Variants of a minibinder against a bacterial kinase

The target was a bacterial kinase, with this sequence: MEMIIFTGIPASGKSSLYKELFFNSHIRISMDLLNTRNKEGKLLQYCFDTQSKMVIDNTNVSRENRRKYIQLAIQNKYSIVGYFFESDIRDCLERNKNRKDSINETGIKAKYKELELPSLEEGFDQIVKVKIINNQFKISDYEI

The starting binder was a miniprotein of 63 residues: DELVRRYLRFVDDIIRRKRRVYRRAARESRNGGRTPEEIRRKLDSDVAFLRDVLMKNLRDPMQ

Here is the predicted structure of the unmutated complex.
Amino acid sequence: MEMIIFTGIPASGKSSLYKELFFNSHIRISMDLLNTRNKEGKLLQYCFDTQSKMVIDNTNVSRENRRKYIQLAIQNKYSIVGYFFESDIRDCLERNKNRKDSINETGIKAKYKELELPSLEEGFDQIVKVKIINNQFKISDYEI
Amino acid sequence: DELVRRYLRFVDDIIRRKRRVYRRAARESRNGGRTPEEIRRKLDSDVAFLRDVLMKNLRDPMQ
Repeated sequence: MEMIIFTGIPASGKSSLYKELFFNSHIRISMDLLNTRNKEGKLLQYCFDTQSKMVIDNTNVSRENRRKYIQLAIQNKYSIVGYFFESDIRDCLERNKNRKDSINETGIKAKYKELELPSLEEGFDQIVKVKIINNQFKISDYEI
Repeated sequence: DELVRRYLRFVDDIIRRKRRVYRRAARESRNGGRTPEEIRRKLDSDVAFLRDVLMKNLRDPMQ
């Protein structure tokens, strides 16, 4: 079974990529959807109980945030794939302005400053890089 | 339309797997102290939660 962990600041395309690639095959675990850590924990446990594939669709910008999910995946013998949304902060701020559910730019900038680049030593089996080029997702090998 | 139908089948499959997990756990514990009604109530609560969350995902406004 597979746990996909997204890493990216707000408006970097995470939920859009989820819908494009994972909508009918992976349970989406997102605080935007769940609103509480209790509900997140409950849904995580349901995924492990049912051996369901999942996507952690949160910002996950710190190693500490990612460690929580990585430890759970290891305990449950899930493979762990990182999707790093490499985005220019200016592009994210621009996309945010044009969204119906735009958020405060201070929050986007804070996540950008907190961003710690994911690395294989954290326990990922694989990490790929995601960019938006000409309104299309381009997925490539991660070169850190 | 066809994408929505596929998603609803995916949701139904998850719920079927959750029911199977409950049946297996009930069998394995045998004398775990839970009544059939307690097991059913817990299962119904878990199914309601799963349906609520998975159906919200269908209506995600982020496009």

Nothing was measured at the bench; all structures and effects on binding were computed predictions.

The first trial changed Tyr7 to Pro in the binder's first helix, and the variant ranked lower than the starting design. Tyr7 had rested against the target's Phe23 and made a backbone hydrogen bond to its neighbour Asn24, both in a loop. With proline, the binder could not be placed reliably, so there were no new contacts to inspect. Losing the large ring was a plausible cause, and proline's tendency to distort helices may have added to it. The starting design remained the current lead.

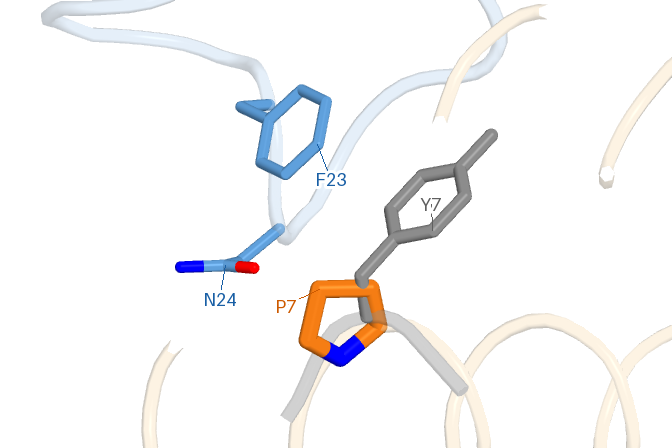
Binder Tyr7 to Pro beside target Phe23 and Asn24, with the old side chain in gray, the new one in orange and target residues in blue. Only one of the repeated predictions is pictured each time, with dashes for its possible hydrogen bonds; some don't hold up in repeat predictions, and the text doesn't count them.

The next trial combined Asp46 to Arg with Leu50 to Ser in the binder's second helix, and the pair was predicted to diminish binding. Both original residues had leaned on the target's helical Tyr46, with the aspartate also hydrogen bonding to it. No dependable structure of the new complex emerged. Reversing a charge and removing a hydrophobic side chain could each have disturbed that patch, but their effects could not be separated.

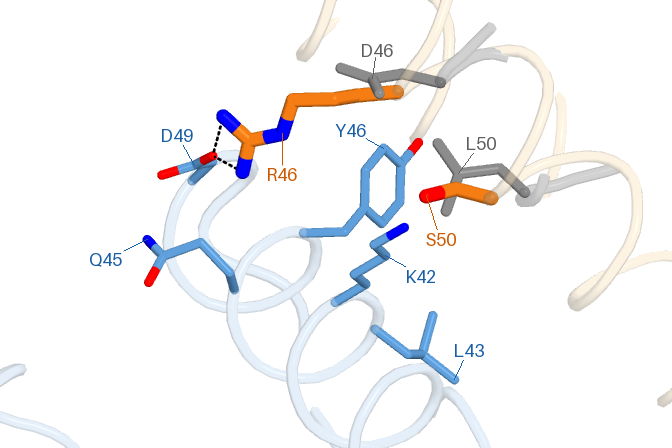
Binder Asp46 to Arg and Leu50 to Ser, near target Lys42, Leu43, Tyr46 and Asp49.

Changing Arg6 to Ala in the binder's first helix left predicted affinity about the same. Arginine had only grazed the target's Asn24, and alanine did likewise, so the long, charged side chain seemed to contribute little. The change was not kept.

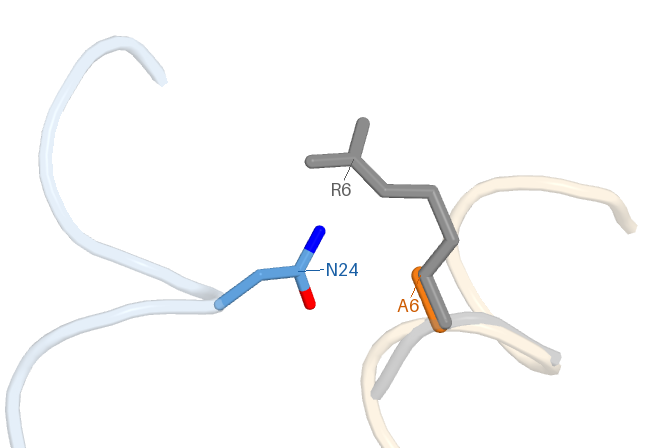
Binder Arg6 to Ala, next to target Asn24.

Next door, the binder's Tyr7 to Ser scored below the current lead. The prediction gave no trustworthy arrangement to compare with tyrosine's contacts to target Phe23 and Asn24. Serine offers a hydroxyl without a ring, which suggested that the missing bulk mattered here and that the earlier loss was not peculiar to proline.

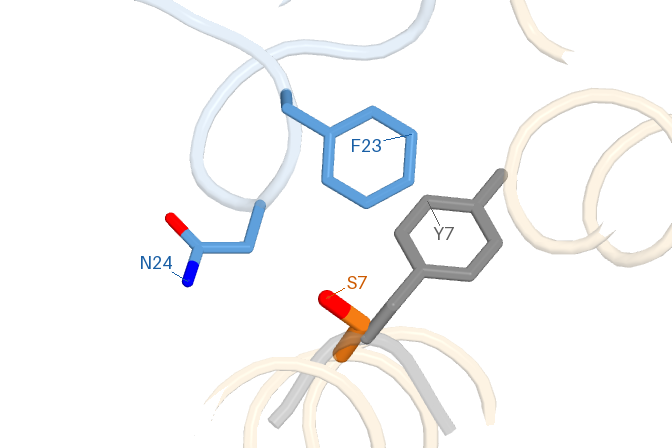
Binder Tyr7 to Ser, with target Phe23 and Asn24.

Near the end of the binder's second helix, Met62 to Leu made no appreciable difference to the ranking. Methionine had touched the target's Ser15, whereas leucine lay against the target's Lys19. One hydrophobic side chain had apparently traded its contact for another of similar worth, and methionine stayed.

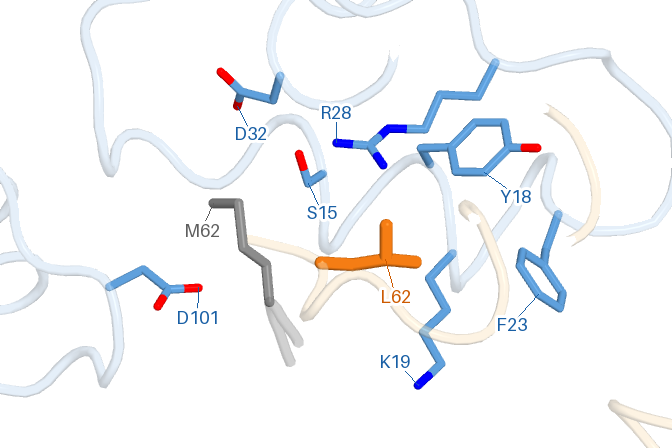
Binder Met62 to Leu, among target residues including Ser15, Tyr18, Lys19 and Phe23.

In the same helix, Asp60 to Gln was predicted to boost binding. The aspartate had formed a salt bridge with Arg28, on a strand of the target. Glutamine held on to Arg28 through a hydrogen bond and made another to the backbone of the target's Asp32. Elsewhere, binder Arg6 settled against target Asn24, and binder Gln63 gained a backbone hydrogen bond to target Ser16. Glutamine is longer than aspartate and can donate hydrogen bonds as well as accept them, which may have outweighed the lost charge pairing. This variant became the current lead.

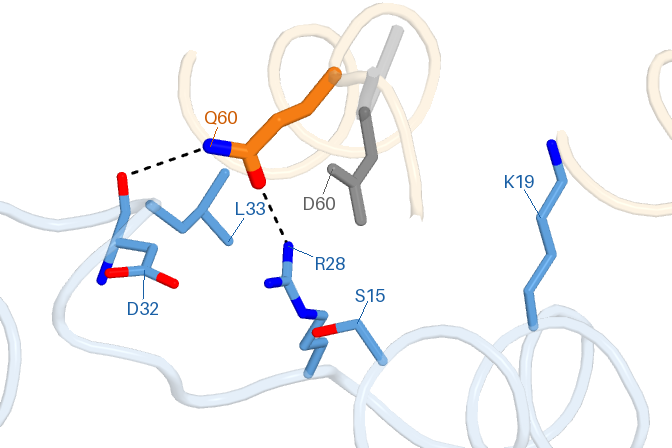
Binder Asp60 to Gln, facing target Arg28, Asp32 and Leu33.

On that background, the binder's Pro61 to Thr brought a predicted gain. Proline had made no lasting contact with the target, but threonine nestled against its Lys19 and Phe23. The neighbours joined in, with binder Gln60 reaching target Leu33 and binder Met62 reaching target Phe23, although the bond from binder Gln63 to target Ser16 disappeared. Replacing proline restores a backbone amide hydrogen and relaxes a constraint, so the end of the helix may have fitted the surface more easily. Thr61 was carried forward along with Gln60.

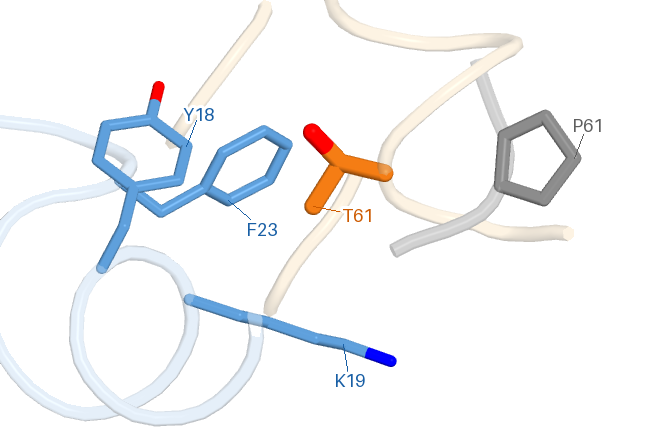
Binder Pro61 to Thr, alongside target Tyr18, Lys19 and Phe23.

Back in the binder's first helix, Phe10 to Ile ranked lower than the current lead. Phenylalanine had stretched across the target's Asn24, Ser25, His26 and Ile27, where a loop runs into a strand. Isoleucine touched only Asn24. It is hydrophobic too, but it is shorter and branches close to the backbone, so it probably lacked the reach to lie along the loop.

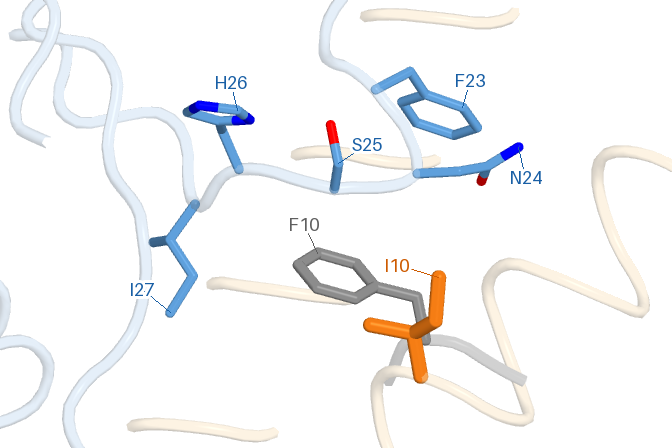
Binder Phe10 to Ile, against the target stretch from Phe23 to Ile27.

With Val53 to Ala in the binder's second helix, predicted affinity was essentially unchanged. Valine had sat against the target's Leu33 and Leu34, which alanine merely brushed, while binder Leu54 picked up a contact with target Ile27. That contact may have offset the thinner packing, or the valine may simply have contributed little. The current lead kept Val53.

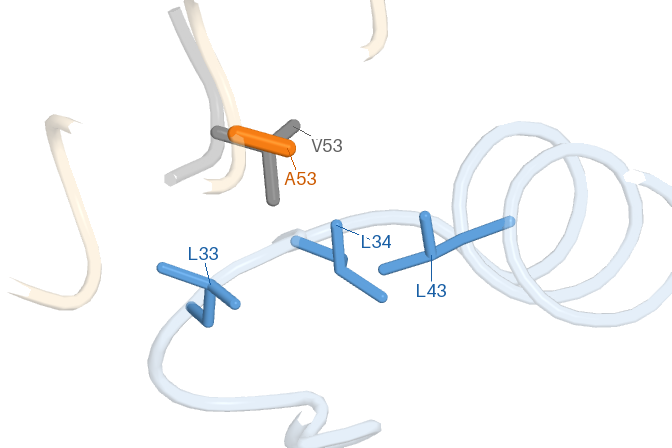
Binder Val53 to Ala, near target Leu33, Leu34 and Leu43.

Arg34 to Met, in the loop between the binder's helices, scored level with the current lead. Neither side chain engaged the target in any sustained way, which fitted the indifference to losing a charge there. The change was set aside.

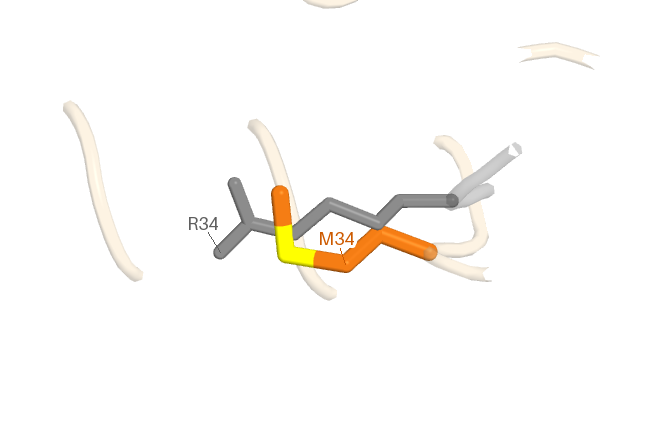
Binder Arg34 to Met, with no target residue near enough to be shown.

The following trial changed Val21 to Ala in the binder's first helix, and the ranking hardly moved. Valine had contacted the target's Thr50, while alanine only skimmed the target's Asp49. The valine's packing therefore appeared dispensable, but removing it offered no advantage, and the current lead stood.

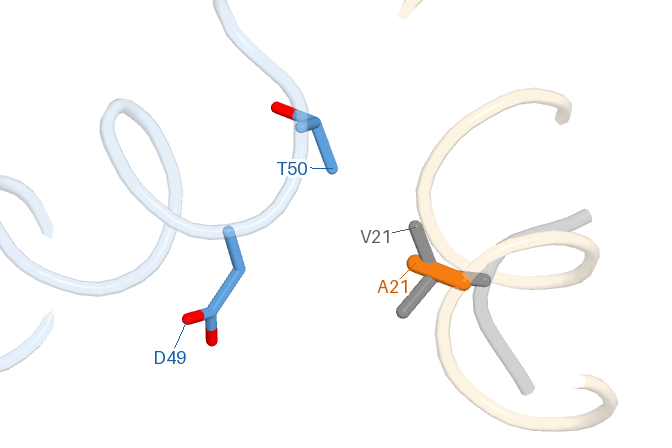
Binder Val21 to Ala, beside target Asp49 and Thr50.

When Val21 to Ala was combined with Tyr22 to Phe, the binder scored above the current lead. Ala21 again gave up the contact with target Thr50 for a glancing one with Asp49, and neither ring at binder position 22 had a persistent partner on the target. Farther away, binder Leu54 came to rest on target Ile27. Since the alanine alone had been neutral, the comparison pointed to Phe22, either by itself or in concert with Ala21. The local contacts did not explain the gain, though removing the hydroxyl might have altered how the binder's helices sat together. Both changes entered the current lead.

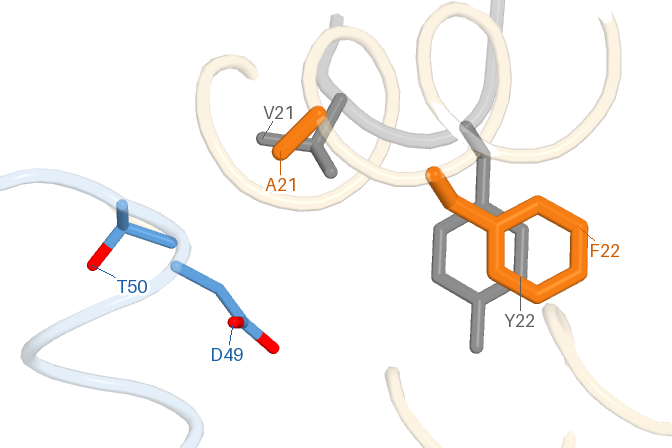
Binder Val21 to Ala and Tyr22 to Phe, with target Asp49 and Thr50.

From there, the binder's Val53 to Leu produced neither a predicted gain nor a loss. In the current lead, valine touched the target's Leu33, Leu34 and Leu43. Leucine kept Leu34 and Leu43 but not Leu33, and binder Phe49 lost its own contact with target Leu43. Extra bulk seemed only to redistribute the packing on this hydrophobic patch, so valine was retained.

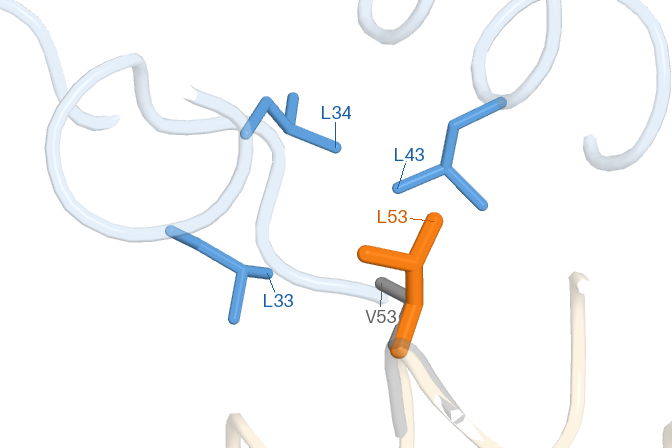
Binder Val53 to Leu, among target Leu33, Leu34 and Leu43.

The binder's Tyr7 to Ala gave a large predicted loss. Alanine still touched the target's Phe23 and preserved the backbone hydrogen bond to Asn24. Meanwhile, binder Phe10 lost contact with target Ile27, and binder Thr61 gained a backbone hydrogen bond to target Lys19. These modest shifts did not account for so steep a drop. A methyl group covers much less of a phenylalanine than a ring does, however, and alanine suits helices well, so the missing ring was the simplest inference common to proline, serine and alanine.

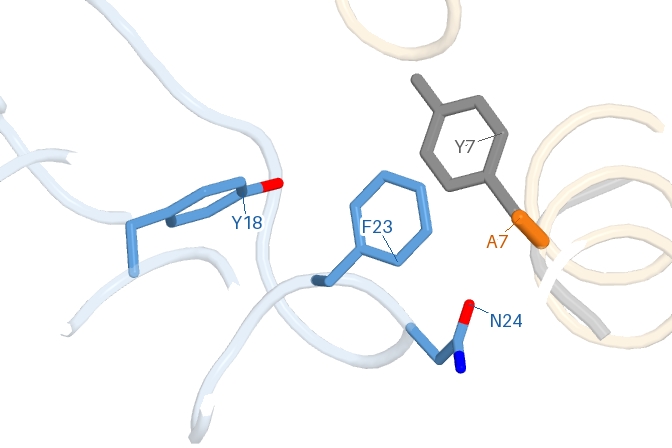
Binder Tyr7 to Ala, near target Tyr18, Phe23 and Asn24.

For the binder's Phe10 to Asp, predicted affinity was far lower than for the current lead. Where phenylalanine had spanned target Asn24 through Ile27, aspartate scarcely reached Asn24. The disruption also spread: binder Tyr7 lost its backbone hydrogen bond to target Asn24, and binder Leu54 and Leu58 came away from target Ile27 and Phe23, respectively. New contacts from binder Arg6 to target Asn24 and from binder Met62 to target Lys19 evidently did not compensate. A short, charged side chain is costly to shield from water, and it probably unsettled the packing of both helices.

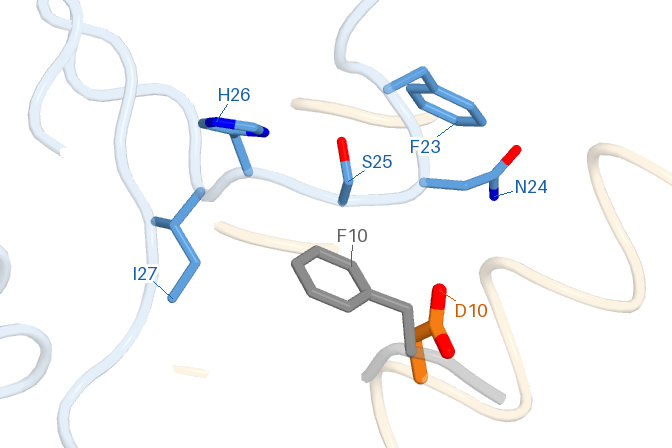
Binder Phe10 to Asp, with target Phe23, Asn24, Ser25, His26 and Ile27.

Phe10 to Ile was then tried on the binder carrying Ala21 and Phe22, and it was again predicted to diminish binding. Contact once more shrank to the target's Asn24, and this time binder Tyr7 also lost its backbone hydrogen bond to that residue. The penalty was milder than with aspartate, consistent with a side chain of suitable chemistry but unsuitable shape.

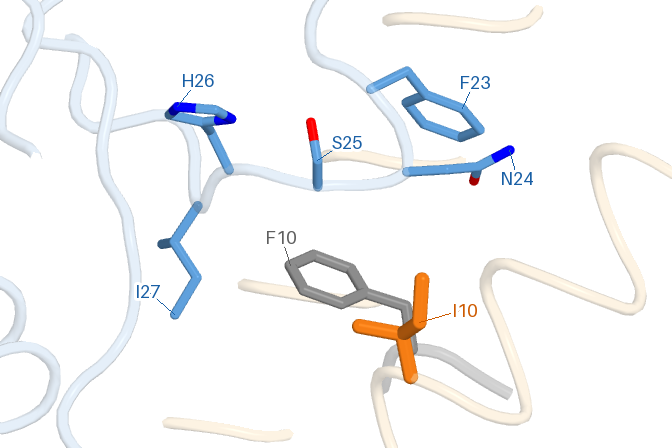
Binder Phe10 to Ile, alongside target residues Phe23 through Ile27.

Changing the binder's Phe10 to Met gave a variant that ranked on a par with the current lead. Methionine lay against the target's Asn24 and Ser25, without phenylalanine's contacts to His26 and Ile27. An aromatic ring thus appeared not to be essential here, perhaps because a long, flexible, unbranched side chain could cover enough of the loop. Phenylalanine stayed in place.

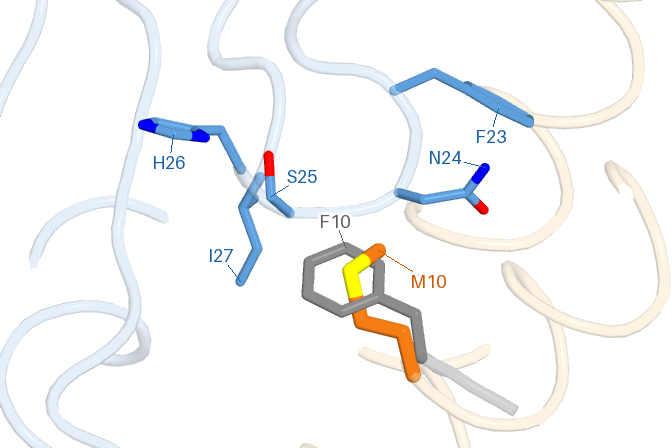
Binder Phe10 to Met, next to target Phe23, Asn24, Ser25, His26 and Ile27.

The best design overall carried Val21 to Ala, Tyr22 to Phe, Asp60 to Gln and Pro61 to Thr. It ranked far higher than the starting binder, and its interface was modelled with confidence.

Its sequence was: DELVRRYLRFVDDIIRRKRRAFRRAARESRNGGRTPEEIRRKLDSDVAFLRDVLMKNLRQTMQ

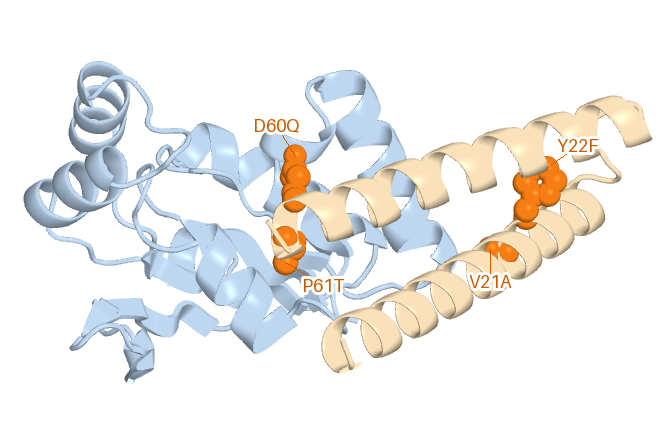
The whole final complex, with the target in pale blue, the binder in pale orange and the side chains that differ from the start as orange spheres.

Taken together, the predictions favored a binder that covered the target from Phe23 to Ile27 with large, mostly nonpolar side chains. That meant tyrosine at binder position 7 and phenylalanine or methionine at position 10, surrounded by the binder's Leu3, Ile14, Leu54 and Leu58, which were never varied. At the end of the second helix, they favored glutamine at position 60, linking target Arg28 and the Asp32 backbone, and threonine over proline at position 61, against target Lys19 and Phe23. They also favored binder Phe22 in the company of Ala21, apparently for indirect reasons.

On the target helix bearing Tyr46, the binder's Asp46 and Leu50, a hydrogen bond acceptor and a hydrophobic partner, were preferred as a pair to arginine and serine. Binder Arg17, Lys18 and Phe49 also engaged that helix, and binder Asn57 hydrogen bonded to target Tyr18 and Arg28, but their importance went untested. Binder positions 6, 21, 34, 53 and 62 tolerated the substitutions tried. What the predictions argued against was a small residue or proline at position 7, a short branched one at position 10 and, more strongly still at that position, a short acidic one.